Client: How does a nanobody grip a helical surface where alanines and isoleucines offer no side-chain hydrogen bonds, yet arginine, histidine and threonine lie among them? My target is a BON domain-containing protein from a Chloroflexota bacterium.

Target sequence: MTISRLTNWFGGKYDDDRLLAIVRHAIDADPLIAEPATLTVTVKKGVITIDGVVHRAAEKDRIEGVVRNALRTIGIKFDRVVNDLRMVNQPQPR

Starting nanobody: QVQLVETGGGLVQPGGSLRLSCTASGFTNYWNIFTWYRQAPGKQRELVAVIFSEFEIVNYTDSVRGRFTISRDNTKNMVYLQMNSLKPEDTAVYYCNVLQGSSWGQGTQVTVSS

Predicted complex (target, then binder):
Amino acid sequence: MTISRLTNWFGGKYDDDRLLAIVRHAIDADPLIAEPATLTVTVKKGVITIDGVVHRAAEKDRIEGVVRNALRTIGIKFDRVVNDLRMVNQPQPR
Amino acid sequence: QVQLVETGGGLVQPGGSLRLSCTASGFTNYWNIFTWYRQAPGKQRELVAVIFSEFEIVNYTDSVRGRFTISRDNTKNMVYLQMNSLKPEDTAVYYCNVLQGSSWGQGTQVTVSS
């Protein structure tokens, strides 16, 4: 009858849908992000995760900066940004 | 390329009102987050208000909260700043921009003086 997940229902102090919308629009609107549609953004309990492959190291940093600037300018509450972007690499393990 | 034109500034007495307008052109519809900034003489440009109307998000700097209202007409790419109960410290050049906009318009001068 009673389940332990009742406390999780009160843990929704983050607006994950709005966070996702802000971050997605910021990425899509930036003219120096080459392939924004290939990047995946997920938001769960205020944790914003950015996944995908970038072709330049500077683009990885720019995407995180764009996201953080959007969140700061709007002034919306979030937990943290996780930058899981990877560079296109050609190393061959031996 | 985005072009932003600010209008509606002028000279007004303390306690008065002005409505600023921002016309955005030369872009696609993906620009959905709009800002107003202001710059007083000898000061840095500061954020005044932000709107993301699709998600009903507005925010204001504390010094204008309750006196200024940002709004957007999504069908015309027009952004407004209704400024009420104006004070001499609101005297500045006001600029609109889109989020991550790298260029600025000419701005519109607001002067609050007796």

Consultant: It must cover nonpolar surface while accommodating the polar groups. Initially, the binder's CDR2 lies against target Arg18, Ala21, Ile22, His25, Thr73 and Ile74. CDR1 reaches target His25 and Ala29, and CDR3 meets target Val66, Ala70 and Thr73. Numbering is sequential along each chain and follows no antibody scheme. All structures and outcomes here come from comparing computer predictions, not from measurement.

Client: Call the best design at any point the parent sequence. What does N59I+Q100M do to the starting one?

Consultant: Computed binding goes down sharply, and no reliable complex emerges. Binder Asn59 hydrogen-bonds to the backbone of target Ile74, while binder Gln100 rests against target Val66. An isoleucine side chain cannot make that bond, a plausible cost, although neither replacement is isolated.

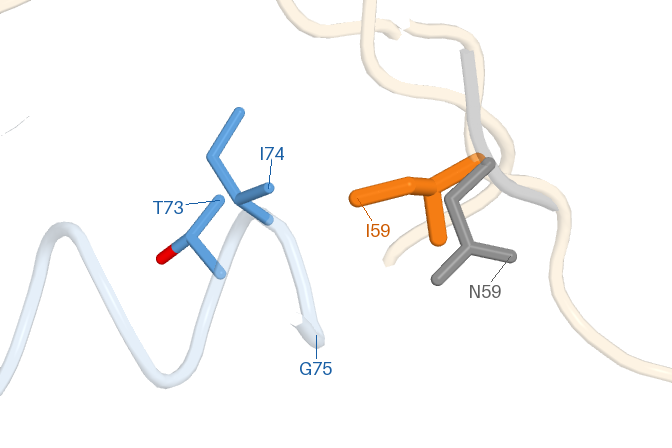
N59I is overlaid on the parent pose near target Thr73, Ile74 and Gly75, with the old side chain gray, the new orange and the target blue. The close-ups each come from a single predicted structure, whose polar contacts are dashed; the text counts only contacts that most of the models share.

Client: What about I33H+L99F?

Consultant: Computed binding drops steeply, leaving the binder's placement uncertain. In the parent sequence, Leu99 sits against target Ala70 and Thr73, and Ile33 only grazes target Ile74. Phenylalanine may be too bulky against that helix, or histidine too polar beside the target's isoleucine.

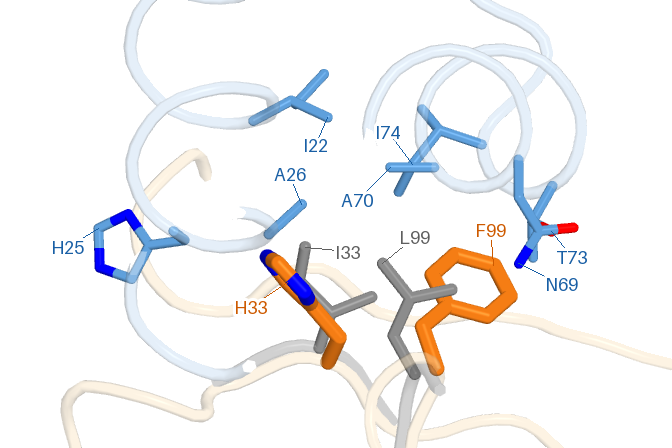
L99F and I33H are overlaid on the parent pose near target His25, Ala70, Thr73 and Ile74.

Client: And N59M+L99Y?

Consultant: This variant also sends computed binding far down, with no dependable pose. Methionine gives up the hydrogen-bonding amide of binder Asn59, and tyrosine puts another ring where leucine meets target Ala70 and Thr73. Either could be responsible.

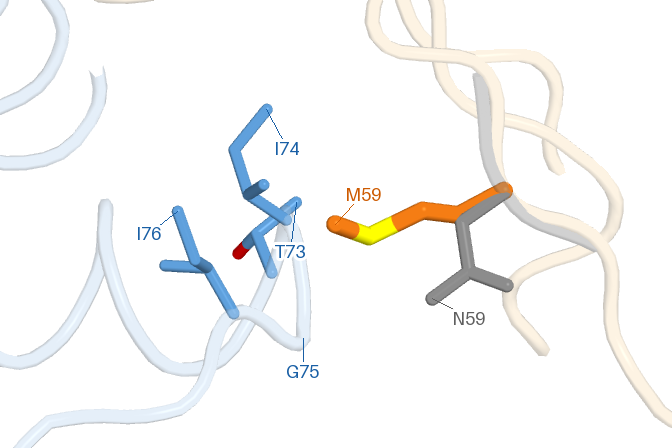
N59M is superimposed on the parent pose beside target Ile74, Gly75 and Ile76.

Client: How does Y30G+L99D fare?

Consultant: Computed binding falls a long way, and the complex cannot be placed confidently. Glycine removes the binder ring that covers target Ala29. Aspartate brings a charge toward target Ala70 and Thr73, where shedding its water would probably be costly.

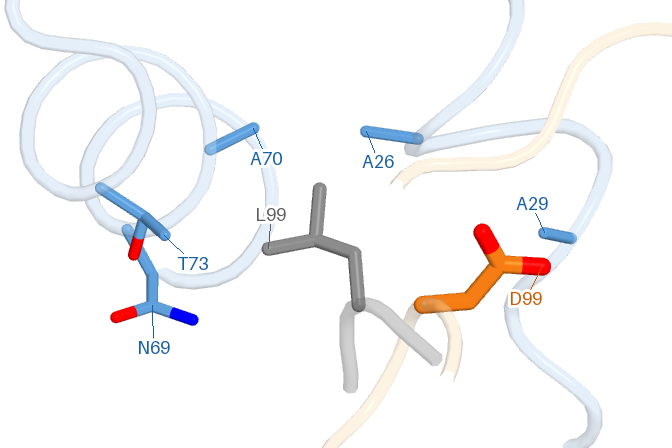
L99D is laid onto the parent pose near target Asn69, Ala70 and Thr73.

Client: What happens with E54M+I57L?

Consultant: Computed binding goes down. Binder Met54 gains a contact with target His25 that glutamate lacks. However, binder Ile57 spans target Arg18, Ile22 and Ile74, whereas leucine reaches only the first two. Moving the side chain's branch may loosen the fit between the helices, even though binder Asn59 now leans on target Ile74.

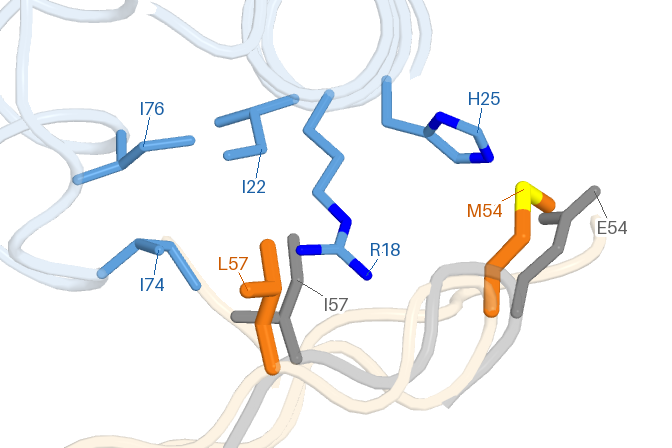
I57L and E54M appear with target Arg18, Ile22, His25 and Ile74.

Client: And F52P+I57L?

Consultant: There is a large fall in computed binding, with no trustworthy pose. Binder Phe52 covers target Ala21, Ile22 and His25, and proline both removes that ring and constrains the backbone. The previous variant shares Leu57 and suffers less, which casts suspicion on proline without isolating it.

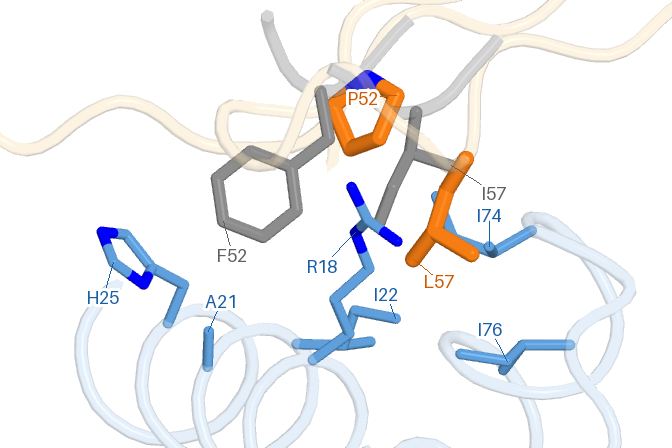
I57L and F52P are overlaid on the parent pose near target Arg18, Ile22, His25 and Ile74.

Client: What does F55I+E56D do?

Consultant: Computed binding goes up, and this variant becomes the parent sequence. Binder Ile55 keeps the backbone hydrogen bond to target Arg18 and the contact with target Ala21, and now also nestles against the arginine. Arginine's hydrocarbon stem can suit an aliphatic neighbour, which may explain the gain. Binder residue 56 only brushes that arginine before and after, but could contribute.

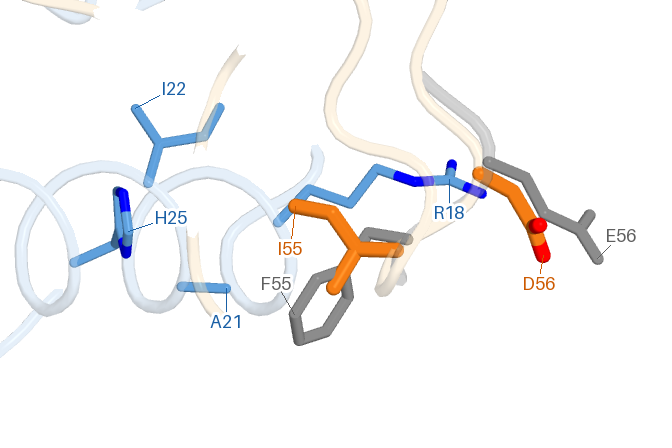
F55I and E56D are shown beside target Arg18, Ala21 and Ile22.

Client: How about N32G+L99I?

Consultant: Computed binding rises, so both replacements are carried forward. Binder Ile99 meets target Ala70 and Thr73 just as leucine does, and binder residue 32 still only skims target His25. The pose shifts, however, and binder Ile33 gains a backbone hydrogen bond to that histidine. Glycine's flexibility or isoleucine's shape might permit the adjustment.

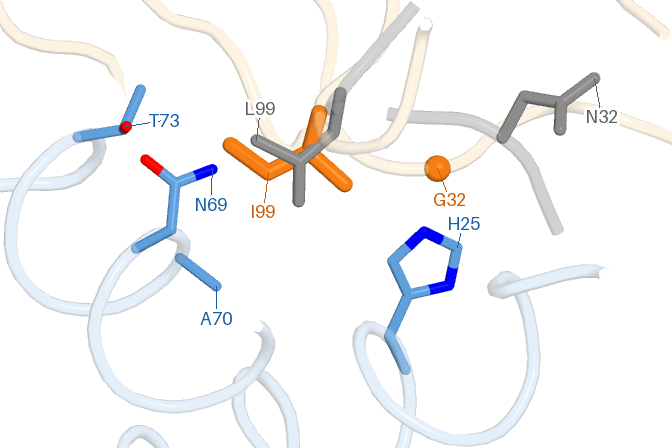
L99I and N32G appear with target His25, Ala70 and Thr73.

Client: What comes of G32Y+F52V?

Consultant: Computed binding goes down heavily. Binder Tyr32 finds no stable partner, and Val52 touches target His25 and Ile74 but loses phenylalanine's contact with target Ile22. The binder shifts, and its Ile33 loses the bond to target His25. Valine may be too short, though replacing glycine could also disturb CDR1.

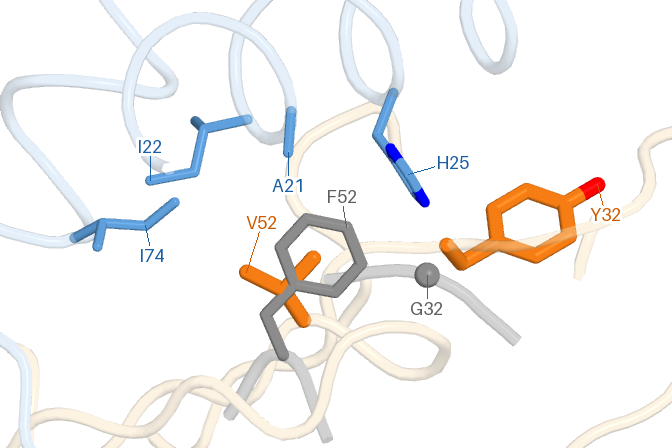
F52V and G32Y are drawn with target Ile22, His25 and Ile74.

Client: And I55L+Q100N?

Consultant: Computed binding is essentially unchanged, and the parent sequence stays. In a shifted pose, binder Asn100 hydrogen-bonds to target Asn69 and the backbone of target Val66, but gives up glutamine's contacts with target Ala26 and Asp30. Binder residue 55 lets go of target Ile22. Gains and losses may cancel, and new hydrogen bonds often just replace bonds to water.

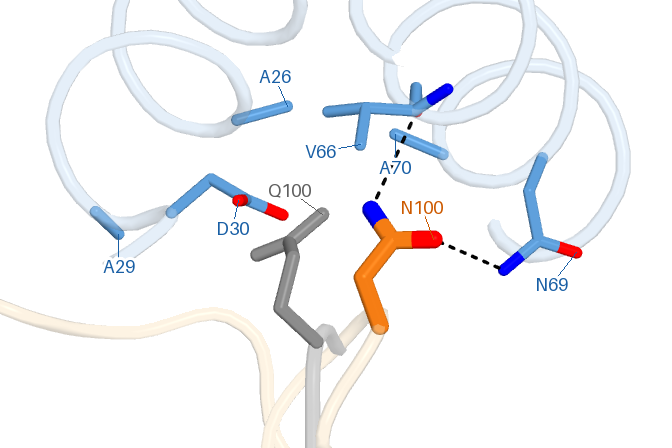
Q100N is shown among target Ala26, Asp30, Val66 and Asn69.

Client: What about T35V+N59G?

Consultant: Computed binding plunges, and no convincing pose remains. Binder Thr35 hardly reaches target Thr73, whereas Asn59 bonds to the backbone of target Ile74. Losing that amide again looks costly, although valine's lack of a hydroxyl could matter too.

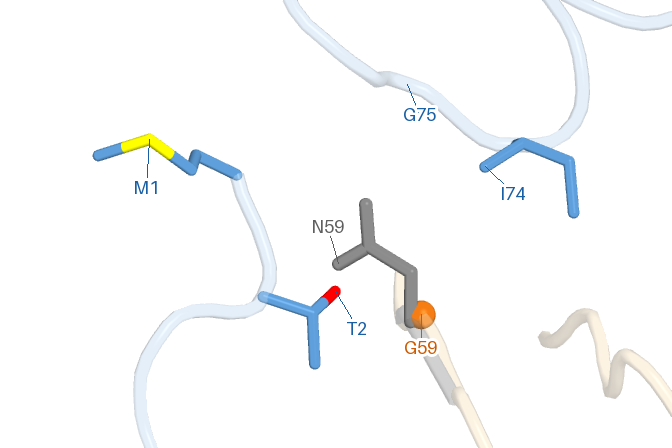
N59G is laid onto the parent pose near target Ile74 and Gly75.

Client: How does T35A+D56E compare?

Consultant: It takes computed binding down. Binder Ala35 loses threonine's faint touch on target Thr73, while Glu56 remains marginal to target Arg18. The pose moves, breaking binder Ile33's bond to target His25 and binder Gln100's contact with target Val66. The cost may therefore be indirect.

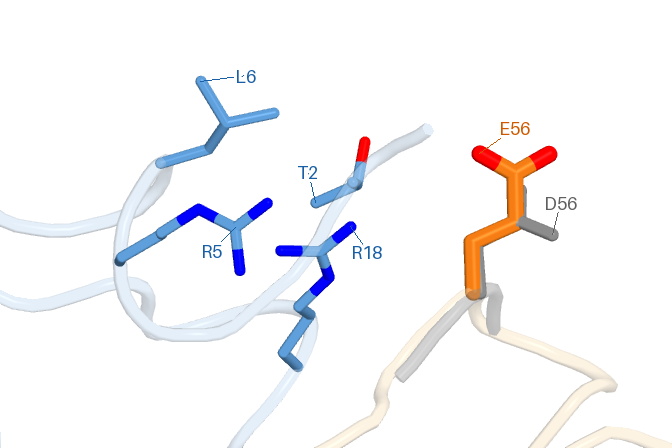
D56E appears with target Arg5, Leu6 and Arg18.

Client: And D56M+Q100I?

Consultant: Computed binding goes far down. Binder Gln100 lies against target Ala26, Asp30 and Val66, but isoleucine merely grazes target Ala29 and Pro31. Binder Met56 stays peripheral while removing a negative charge near target Arg18. An awkward branched shape or the lost charge could be to blame.

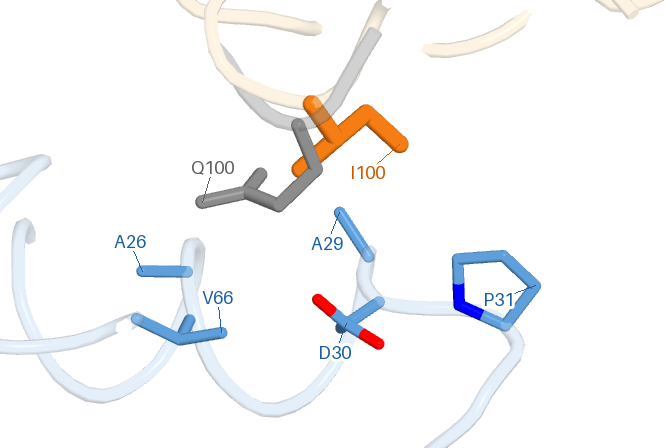
Q100I is drawn with target Ala26, Ala29, Asp30, Pro31 and Val66.

Client: What does I57F+V58K give?

Consultant: Computed binding declines. Binder Phe57 retains target Arg18 and Ile74 but misses Ile22, and binder residue 58 makes no lasting contact either way. Hydrogen bonds appear elsewhere, to target Arg18 and Gly75, while the one to target His25 disappears. Like leucine, phenylalanine seems to bridge the helices less completely than isoleucine.

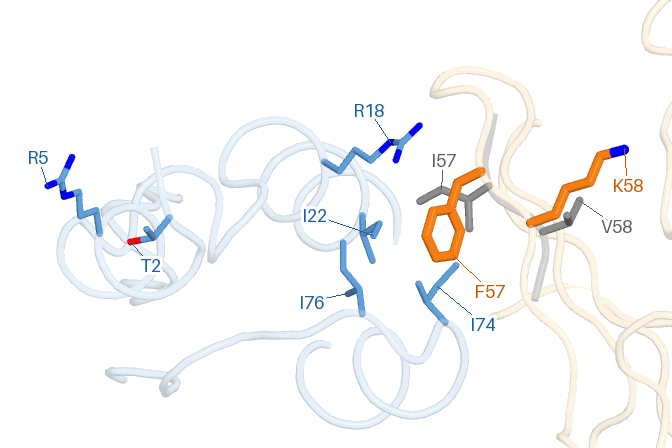
I57F and V58K are shown with target Arg18, Ile22 and Ile74.

Client: What about F52H+I99T?

Consultant: Computed binding drops sharply. Binder His52 hydrogen-bonds to target His25 but leaves target Ile22. Binder Thr99 only skims target Asn69 and Thr73, giving up isoleucine's packing, and the shifted framework Leu47 also comes off that threonine. Both replacements add polarity where nonpolar coverage appears more valuable.

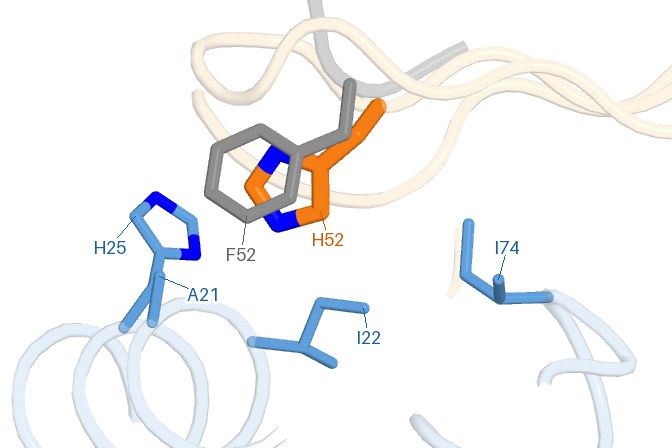
F52H appears beside target Ile22, His25 and Ile74.

Client: And W31K+Q100G?

Consultant: Computed binding goes up, making this the parent sequence. Binder Trp31 has no steady partner by this stage, and lysine only brushes target His25. Binder Gly100 surrenders glutamine's packing, yet the pose shifts and binder Ile99 gains target Ala26. Glycine may let CDR3 settle differently. Since binder Ile33 also loses its bond to target His25, the contacts explain the gain only partly.

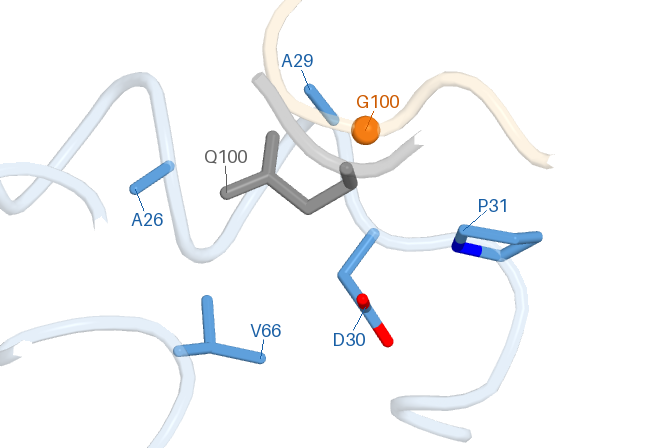
Q100G is shown near target Ala26, Ala29, Asp30 and Pro31.

Client: How does T35V+V50A fare?

Consultant: Computed binding falls steeply, without a reliable pose. Binder Val50 lies against target Thr73 and Ile74, so alanine may leave a gap. But T35V, on the fringe of target Thr73, also occurs in an earlier variant with a large loss, so the blame cannot be assigned.

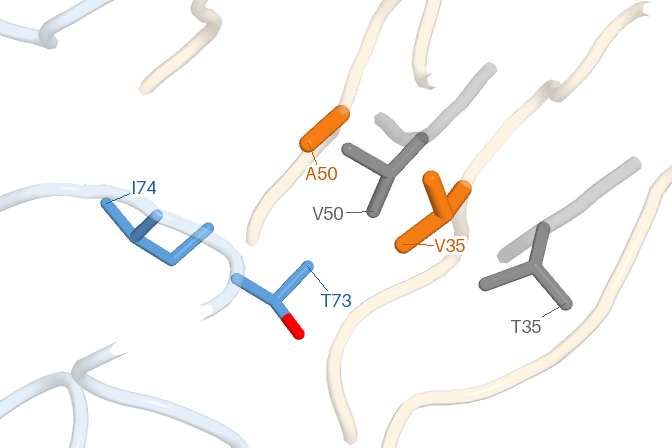
V50A and T35V are overlaid on the parent pose beside target Thr73 and Ile74.

Client: What happens with F52V+D56Y?

Consultant: Computed binding goes down a long way. Binder Val52 keeps target His25 but loses Ile22, and binder Tyr56 has no stable contact. Binder Ile55 also loses its hydrogen bond to target Arg18 and its packing against target Arg18 and Ile22. The phenylalanine ring, the aspartate or both may help position CDR2.

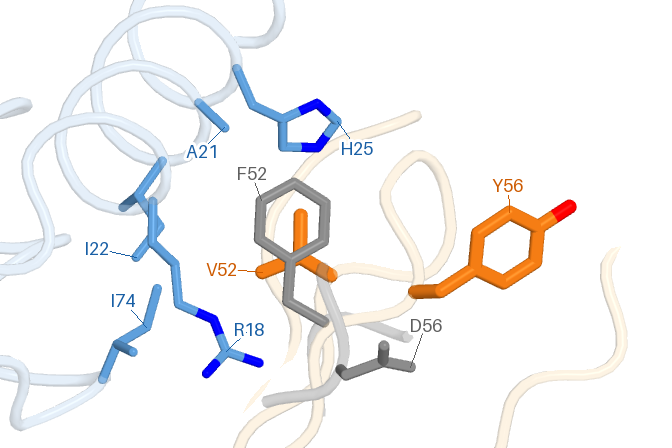
F52V and D56Y are drawn with target Arg18, Ile22 and His25.

Client: Which design comes out best overall?

Consultant: The one carrying W31K+N32G+F55I+E56D+L99I+Q100G. Its computed binding is far above that of the start, and its interface is confidently predicted.

Final sequence: QVQLVETGGGLVQPGGSLRLSCTASGFTNYKGIFTWYRQAPGKQRELVAVIFSEIDIVNYTDSVRGRFTISRDNTKNMVYLQMNSLKPEDTAVYYCNVIGGSSWGQGTQVTVSS

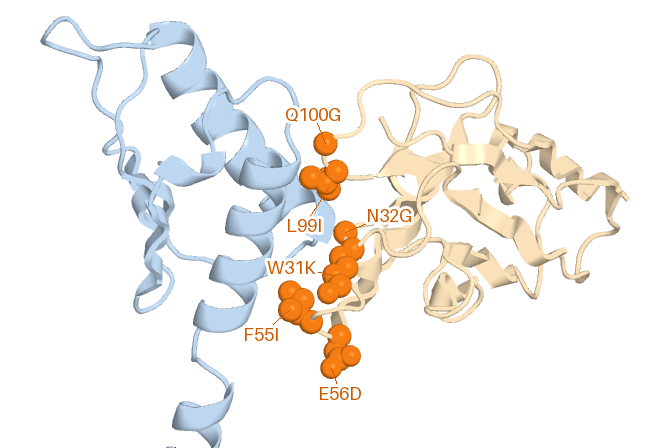
The whole final complex shows the target in pale blue and the binder in pale orange, with side chains that differ from the start as orange spheres.

Client: So what does this target want from a binder?

Consultant: The predictions favor closely fitted nonpolar side chains across both helices. In the binder's CDR2, that means phenylalanine at 52 over target Ile22 and His25, an aliphatic residue at 55 against target Arg18 and Ala21, and isoleucine at 57 bridging target Arg18, Ile22 and Ile74. Binder Ile99 covers target Ala26, Ala70 and Thr73. Binder Ile33 meets target His25 and Ile74, while binder Leu47 and Val50 gather around target Thr73. Hydrogen bonds join the binder's backbone at 55 to target Arg18, and binder Asn59 to the backbone of target Ile74. Glycine is accommodated at binder positions 32 and 100.

The predictions disfavor variants that replace binder Asn59, Phe52 or Thr35, reshape Ile57, shrink Val50, put methionine or tyrosine at 56, or place aromatic, charged or polar residues at 99. Every variant pairs two replacements, so these preferences remain inferences. Taken together, they favor preserving nonpolar fit over adding hydrogen bonds at its expense.